# Reading a nanobody interface one mutant at a time

The starting design is a nanobody whose three CDR loops rest against a polymerase nucleotidyl transferase domain-containing protein from Chloroflexota.

Starting design: QVQLVESGGGLVQAEGSLRLSCLVSGDISRLYVAGWYRQAPGKQREFVARINDAGYTFYADSVRGRFTISKDNSKKTLYLQMGSLQPEDTAVYYCRLKGPGIYWGQGTQVTVSS

Target: MPHSKVTPKRQKLAVRRQSRNSKRAIPAITPIGSDAPVSKTLPKAVRRIVRELRPQKIILFGSYAYGNPTPDSDVDLLVIMESDAPRTERFLAVARLLRPRVFPLDLLVHTPKEIHHSLTHRDFFIQEITSRGKVLYERSG

Here is the predicted structure of the unmutated complex.
Amino acid sequence: MPHSKVTPKRQKLAVRRQSRNSKRAIPAITPIGSDAPVSKTLPKAVRRIVRELRPQKIILFGSYAYGNPTPDSDVDLLVIMESDAPRTERFLAVARLLRPRVFPLDLLVHTPKEIHHSLTHRDFFIQEITSRGKVLYERSG
Amino acid sequence: QVQLVESGGGLVQAEGSLRLSCLVSGDISRLYVAGWYRQAPGKQREFVARINDAGYTFYADSVRGRFTISKDNSKKTLYLQMGSLQPEDTAVYYCRLKGPGIYWGQGTQVTVSS
């Protein structure tokens, strides 16, 4: 269990420092063709993903996390979840829960093992996502 | 540094075919999210096709059924197979890659004559 570190809040804060952007508010941009801002629709989508698929982590990256999003900007998500399914099936399982689409979406769905491999093999894109992204959900136990 | 270089454009008659390639070089491990856009004279750049990390493809309605996007991560190359070409497909075609930033190629001209 990742919470075997029975320590004060300082230890939990140190673990969460891997994503310094986790405390930033989601920008309140209303996408073209939508009647609600991403700040309202994205948390609902995250809750649905968590309920249905029980991922380990969900990270927002790209302009909504560390840039200047516009109404036509993609919402960029990395979903980290255990799965024996091929990457294509994992993508479909998550994407299905995000219908009807209320924001443009770029979606990556990786396993914890795949993320570990990327981080130990100089994958600069995954490194940027995990270091600069906003953690929207992290399973704690 | 990441660089994108398109090739395979040219002049083709209506109903013809072309295959565009986009060679990606530099510090990139794989083609996570990649796509093709085009810009015709006097028009805004428009989306053509996109392929995501999982290999799912997305197409503009105007090209669905005629164009096929694909990628080869080992060769760091993105492709666009264009069939049943029409004069309205005449444009400069650009490849786009999303990674530690957004990268664009220089473009390749496709001209479809009737």

Residues are numbered sequentially along each chain, not by an antibody scheme. In the binder's CDR1, Y32 lies against target L108, D123, F125 and I126. CDR2 meets the target's helical stretch from R87 to L92, and in CDR3, K98 faces target D74, D76 and D106.

Every structure here, and every gain, loss or tie, is computed rather than measured. Each mutant is built on the running best, initially the starting design, and its swaps carry forward only if it improves on that design.

## 1. Y32→I

What does Y32→I do in CDR1? Predicted affinity falls sharply. Isoleucine still touches target L108 and F125, but loses tyrosine's contact with I126 and its hydrogen bond to D123. A new salt bridge from binder R30 to target D123 apparently cannot compensate.

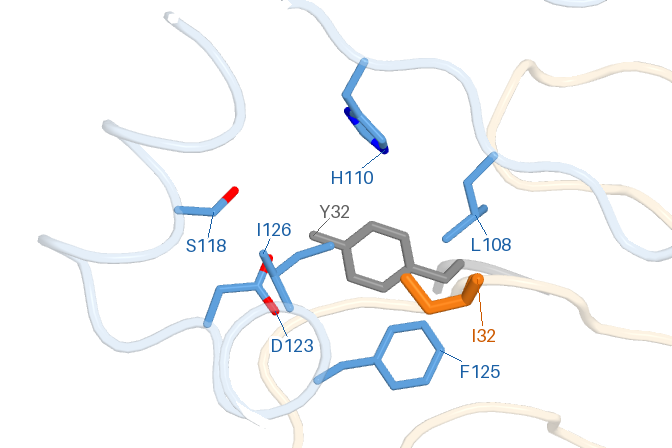
Y32→I, with the old side chain in gray, the new in orange, and target residues including L108, D123 and F125 in blue. Here and below, any dashes link polar atoms that lie close in one sampled model; the text counts only contacts that most of the models share.

## 2. K98→N

How does K98→N fare in CDR3? It comes out far behind in the prediction. Lysine forms salt bridges with target D74, D76 and D106, whereas the asparagine mutant cannot be placed reliably. A short, neutral amide is probably a poor match for this acidic cluster.

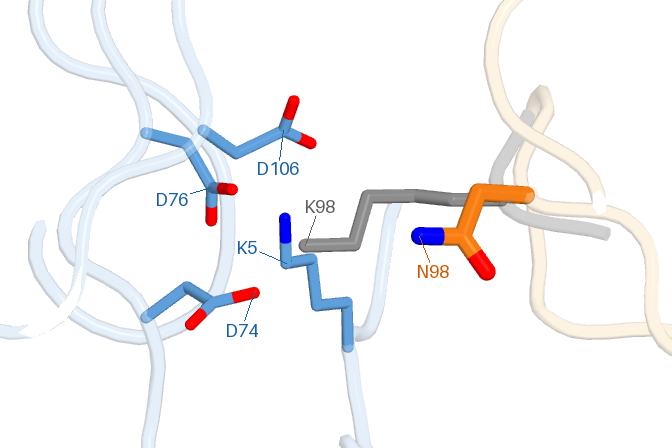
K98→N beside target K5, D74, D76 and D106.

## 3. Y32→E

What if Y32→E puts an acid in place of the ring? The mutant is predicted to bind far worse. No trustworthy binding arrangement emerges, so its contacts are unknown. Glutamate would plausibly be repelled by target D123 and be costly to bury beside L108 and F125.

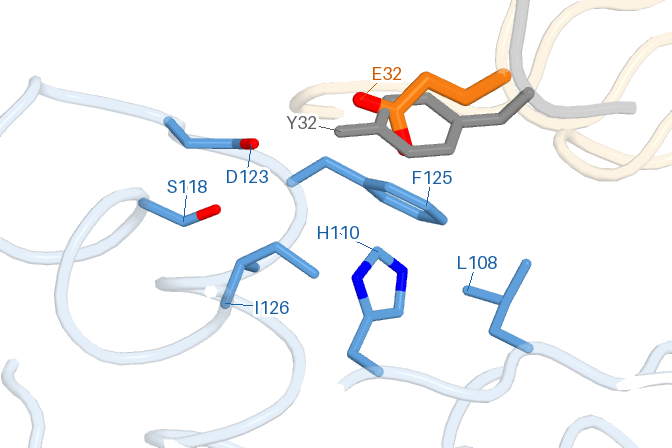
Y32→E with target L108, D123, F125 and I126.

## 4. V33→F + G99→D

What comes of pairing V33→F + G99→D, in CDR1 and CDR3? Predicted affinity rises, and this mutant becomes the running best. Valine only grazes target D106, while phenylalanine rests against F61, D106, L108 and F125, likely covering more hydrophobic surface. Binder D99 meets target F125 more fully than glycine does, and binder P100 gains contact with target E128. Either swap, or both, could be responsible.

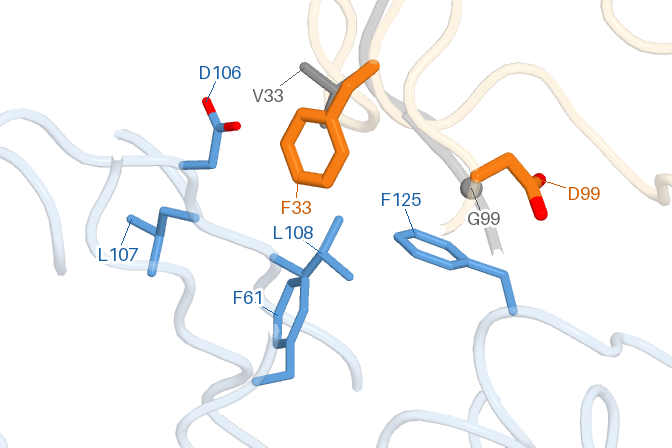
V33→F + G99→D with target F61, D106, L108 and F125.

## 5. D53→Y

Does D53→Y suit CDR2? The swap is expected to hurt. Aspartate forms a salt bridge with target R87 and a hydrogen bond with H110. Tyrosine instead leans on those residues, F91 and L108, and hydrogen-bonds to the backbone of target V109. The broader contact seems worth less than the polar pairing it replaces.

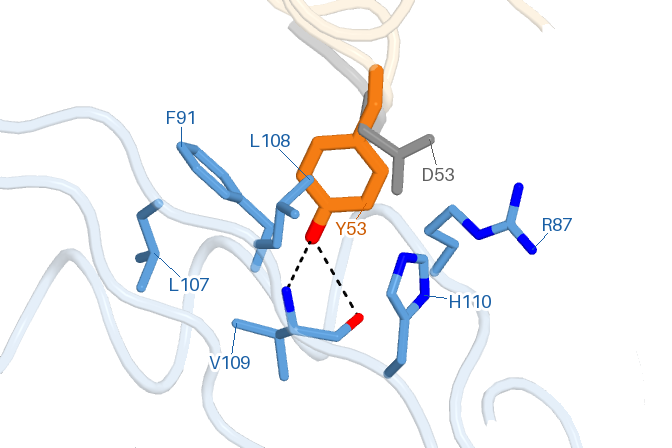
D53→Y among target R87, F91, V109 and H110.

## 6. Y32→T

Can Y32→T, which keeps a hydroxyl, do tyrosine's job? It is expected to reduce affinity greatly. Threonine retains only target F125, giving up L108, H110, D123 and I126; its hydroxyl presumably sits too near the backbone to reach D123. Binder R30 again pairs with that aspartate without rescuing the mutant.

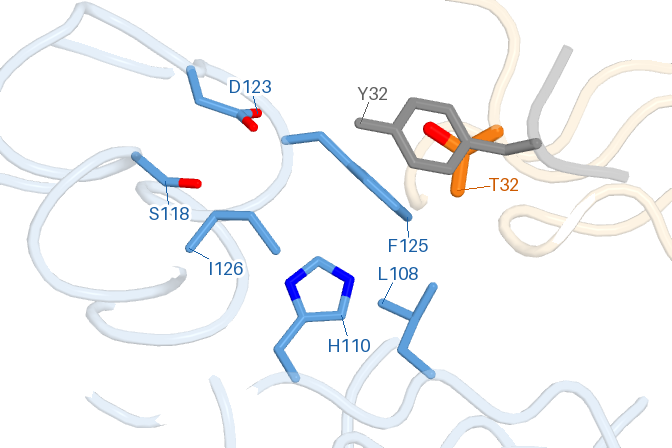
Y32→T with target L108, H110, D123 and F125.

## 7. S29→R + Y32→I

How does CDR1 take S29→R + Y32→I? The pair lands far behind in the prediction. Serine's hydrogen bond to target D123 gives way to an arginine lying against R122, and isoleucine touches only F125. Since Y32→I alone does badly in mutant 1, it is the likelier cause, leaving arginine's own effect unclear.

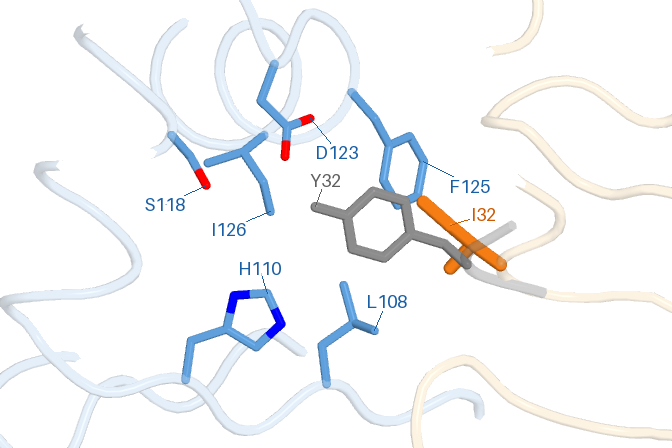
The Y32→I swap with target L108, D123, F125 and I126.

## 8. Y32→H

What about a different ring, Y32→H? Predicted affinity falls, though less steeply than with threonine. Histidine preserves the hydrogen bond to target D123 and contact with L108, F125 and I126, but no longer reaches H110. A smaller polar ring appears to do part of tyrosine's work.

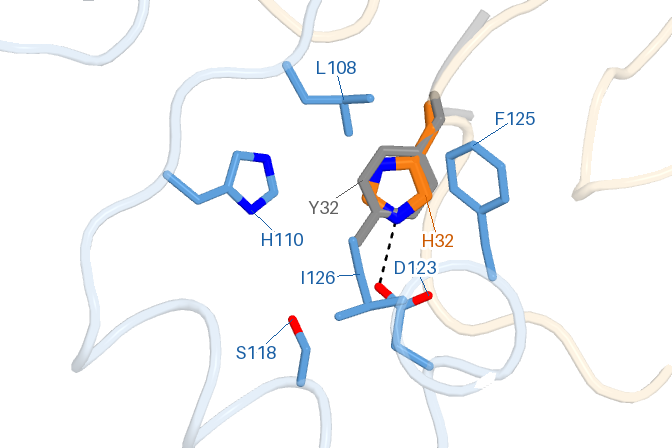
Y32→H beside target L108, H110, D123 and I126.

## 9. F33→W + R50→K

Do two conservative swaps, F33→W + R50→K, make a difference? Together they are expected to reduce affinity. Tryptophan touches the same target residues as phenylalanine, while in CDR2, lysine drops arginine's salt bridge to target D106 and finds no lasting partner. The lost bridge is a plausible cause, although the bulkier ring may contribute.

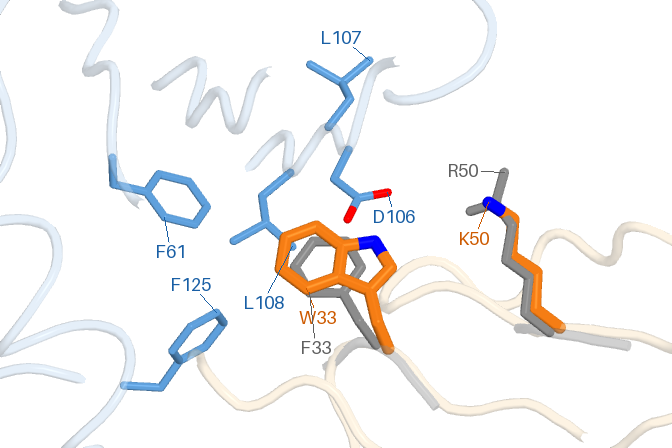
F33→W + R50→K with target F61, D106, L108 and F125.

## 10. G55→D

What happens when G55→D adds a charge to CDR2? The mutant comes out ahead in the prediction and is the new running best. Neither glycine nor aspartate keeps up any contact with the target, so the contacts do not explain the gain.

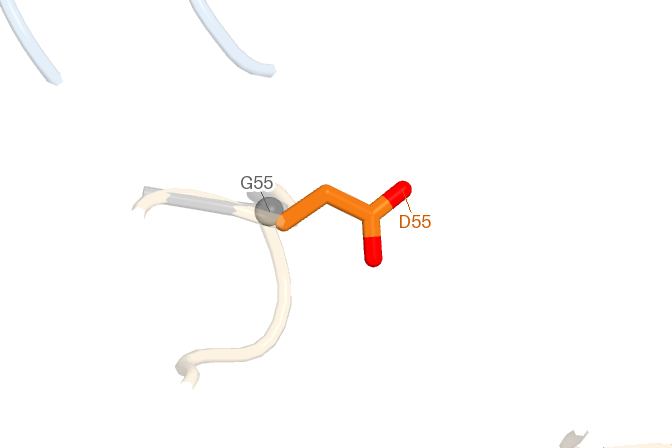
G55→D, with no target residue near enough to be drawn.

## 11. Y32→W + D99→L

Where do the larger side chains of Y32→W + D99→L lead? This mutant is predicted to bind worse. Tryptophan covers tyrosine's patch plus target H110, but lacks the hydrogen bond to D123, and binder S29 no longer nestles against that aspartate. Leucine merely brushes target F125, where binder D99 sits closely. The loss could come from either swap.

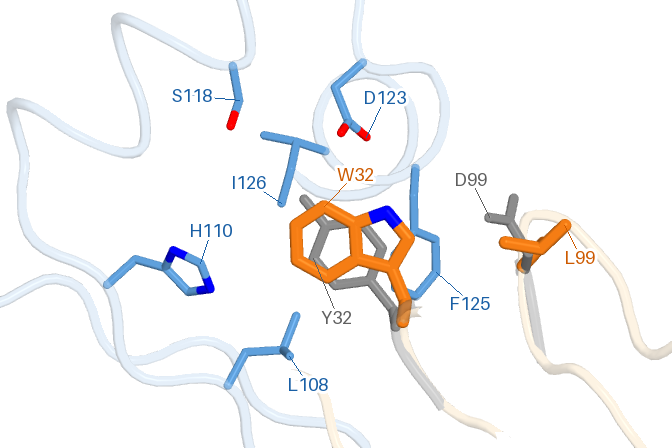
Y32→W + D99→L with target H110, D123 and F125.

## 12. K98→T

Is there room in CDR3 for K98→T? Predicted affinity drops steeply. As with asparagine, the modelled binder has no dependable placement once the lysine that bridges target D74, D76 and D106 is gone. Both results suggest a need for positive charge, reach, or both.

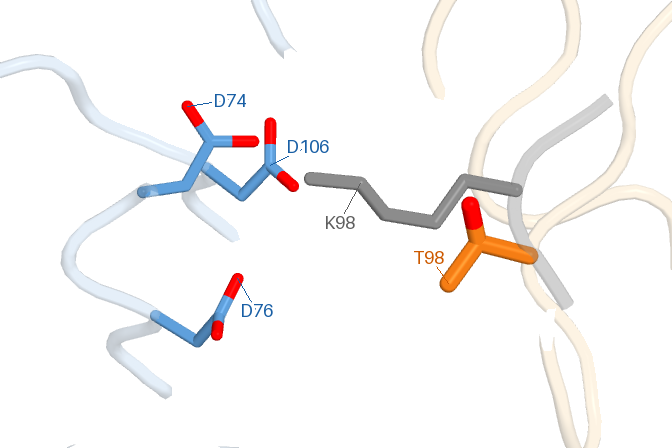
K98→T facing target D74, D76 and D106.

## 13. F33→Q

What does a polar side chain bring in F33→Q? It is expected to hurt badly. Glutamine hydrogen-bonds to target D106 but surrenders the ring's contacts with L107, L108 and F125. This lone swap suggests that hydrophobic coverage matters more here than an added hydrogen bond.

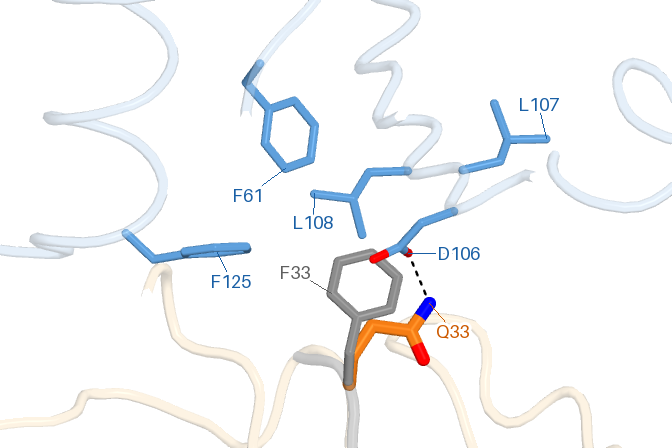
F33→Q with target D106, L107, L108 and F125.

## 14. P100→V

How does CDR3 respond to P100→V? The swap is expected to enhance affinity and joins the running best. Proline lies against target F125 and E128, whereas valine settles on F124. Binder Y32 gains target H110 and binder Y56 gains target T88, while binder S29 loses its hydrogen bond to target D123 and binder A54 leaves target R87. Removing proline's constraint may let the interface reseat.

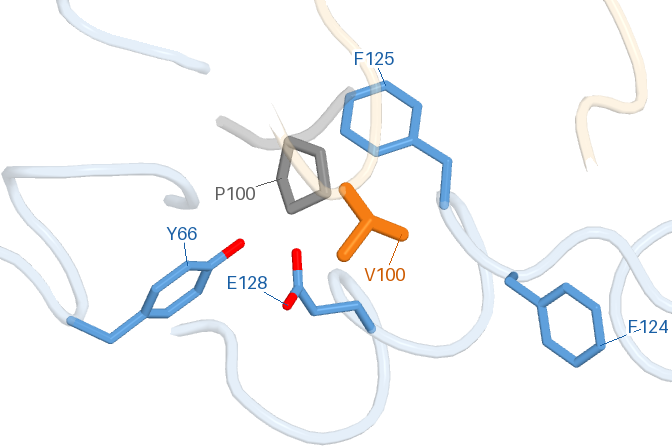
P100→V near target Y66, F124, F125 and E128.

## 15. V100→L

Does the extra carbon of V100→L matter? Predicted affinity is about level, so valine stays. Leucine keeps target F124 and adds E128; binder A54 regains target R87, but binder Y32 loses target H110. These small shifts may cancel.

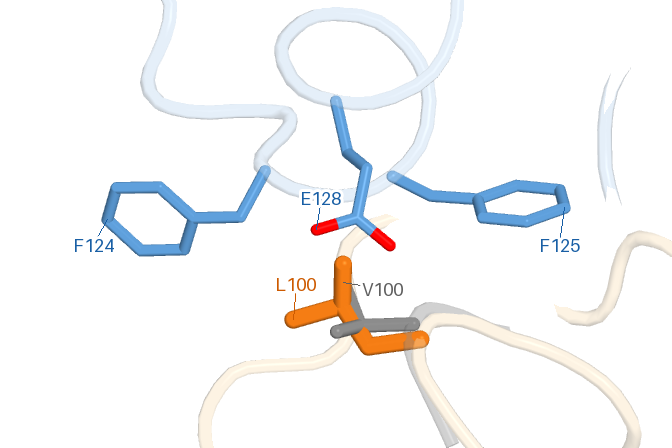
V100→L beside target F124, F125 and E128.

## 16. N52→T + D99→G

What follows from N52→T + D99→G, which alters CDR2 and restores a CDR3 glycine? The mutant comes out behind in the prediction. Threonine meets target F91 more fully than asparagine does, but glycine only skims F125 and E128. Contacts recovered elsewhere, including binder F33 with target F61, are not enough. Losing aspartate's contact with F125 may be the cost, though neither swap is tested alone.

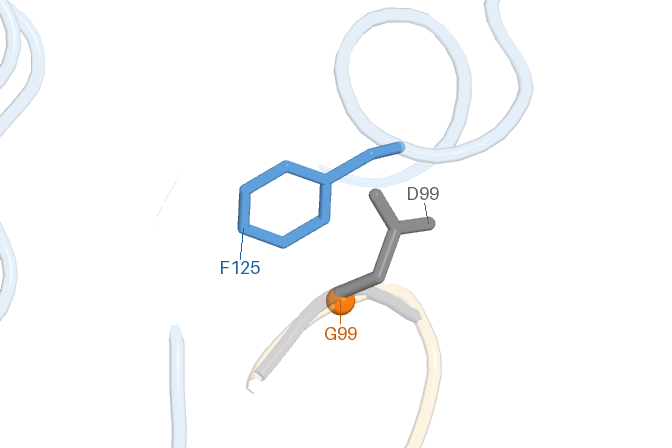
The D99→G swap beside target F125.

## 17. S29→Y

What does another CDR1 ring, S29→Y, offer? Predicted binding is essentially unchanged, and serine remains. Tyrosine trades serine's hydrogen bond to the backbone of target R122 for one to H117, while still touching D123. Binder R30 also comes to rest against target R87. The exchange looks roughly even.

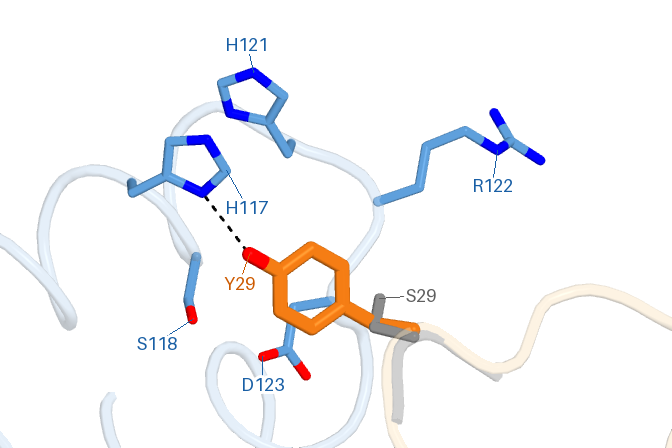
S29→Y with target H117, R122 and D123.

## The final design and what the target favors

The best design overall is mutant 14, which carries V33→F + G55→D + G99→D + P100→V and is predicted to bind far better than the start, with a confidently modelled interface.

Final design: QVQLVESGGGLVQAEGSLRLSCLVSGDISRLYFAGWYRQAPGKQREFVARINDADYTFYADSVRGRFTISKDNSKKTLYLQMGSLQPEDTAVYYCRLKDVGIYWGQGTQVTVSS

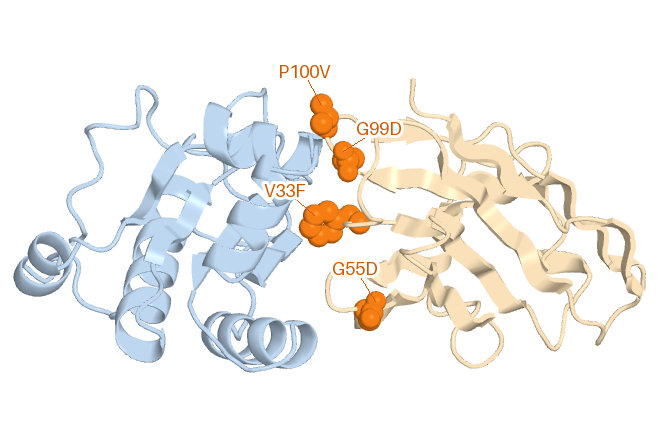
The whole final complex, with the target pale blue, the binder pale orange, and side chains that differ from the start as orange spheres.

The predictions favor an interface carried by binder positions 32, 33 and 98. Position 32 does best with tyrosine, whose ring covers the target's L108, F125 and I126 patch while it hydrogen-bonds to D123. Position 33 favors phenylalanine against the same hydrophobic region, and position 98 favors lysine facing target D74, D76 and D106.

Around that core, the predictions prefer aspartate at binder position 53, opposite target R87 and H110, and valine or leucine at 100, against target F124. Aspartate at 55 is favored for no visible reason. Binder R50 and D99 look worth keeping, though the evidence comes only from paired swaps, and position 29 accepts serine or tyrosine.

What the predictions most discourage is a non-aromatic residue at binder position 32, a polar amide at 33, or a short, neutral side chain at 98. They also argue against adding bulk at the price of a salt bridge to target R87 or of position 32's hydrogen bond to target D123.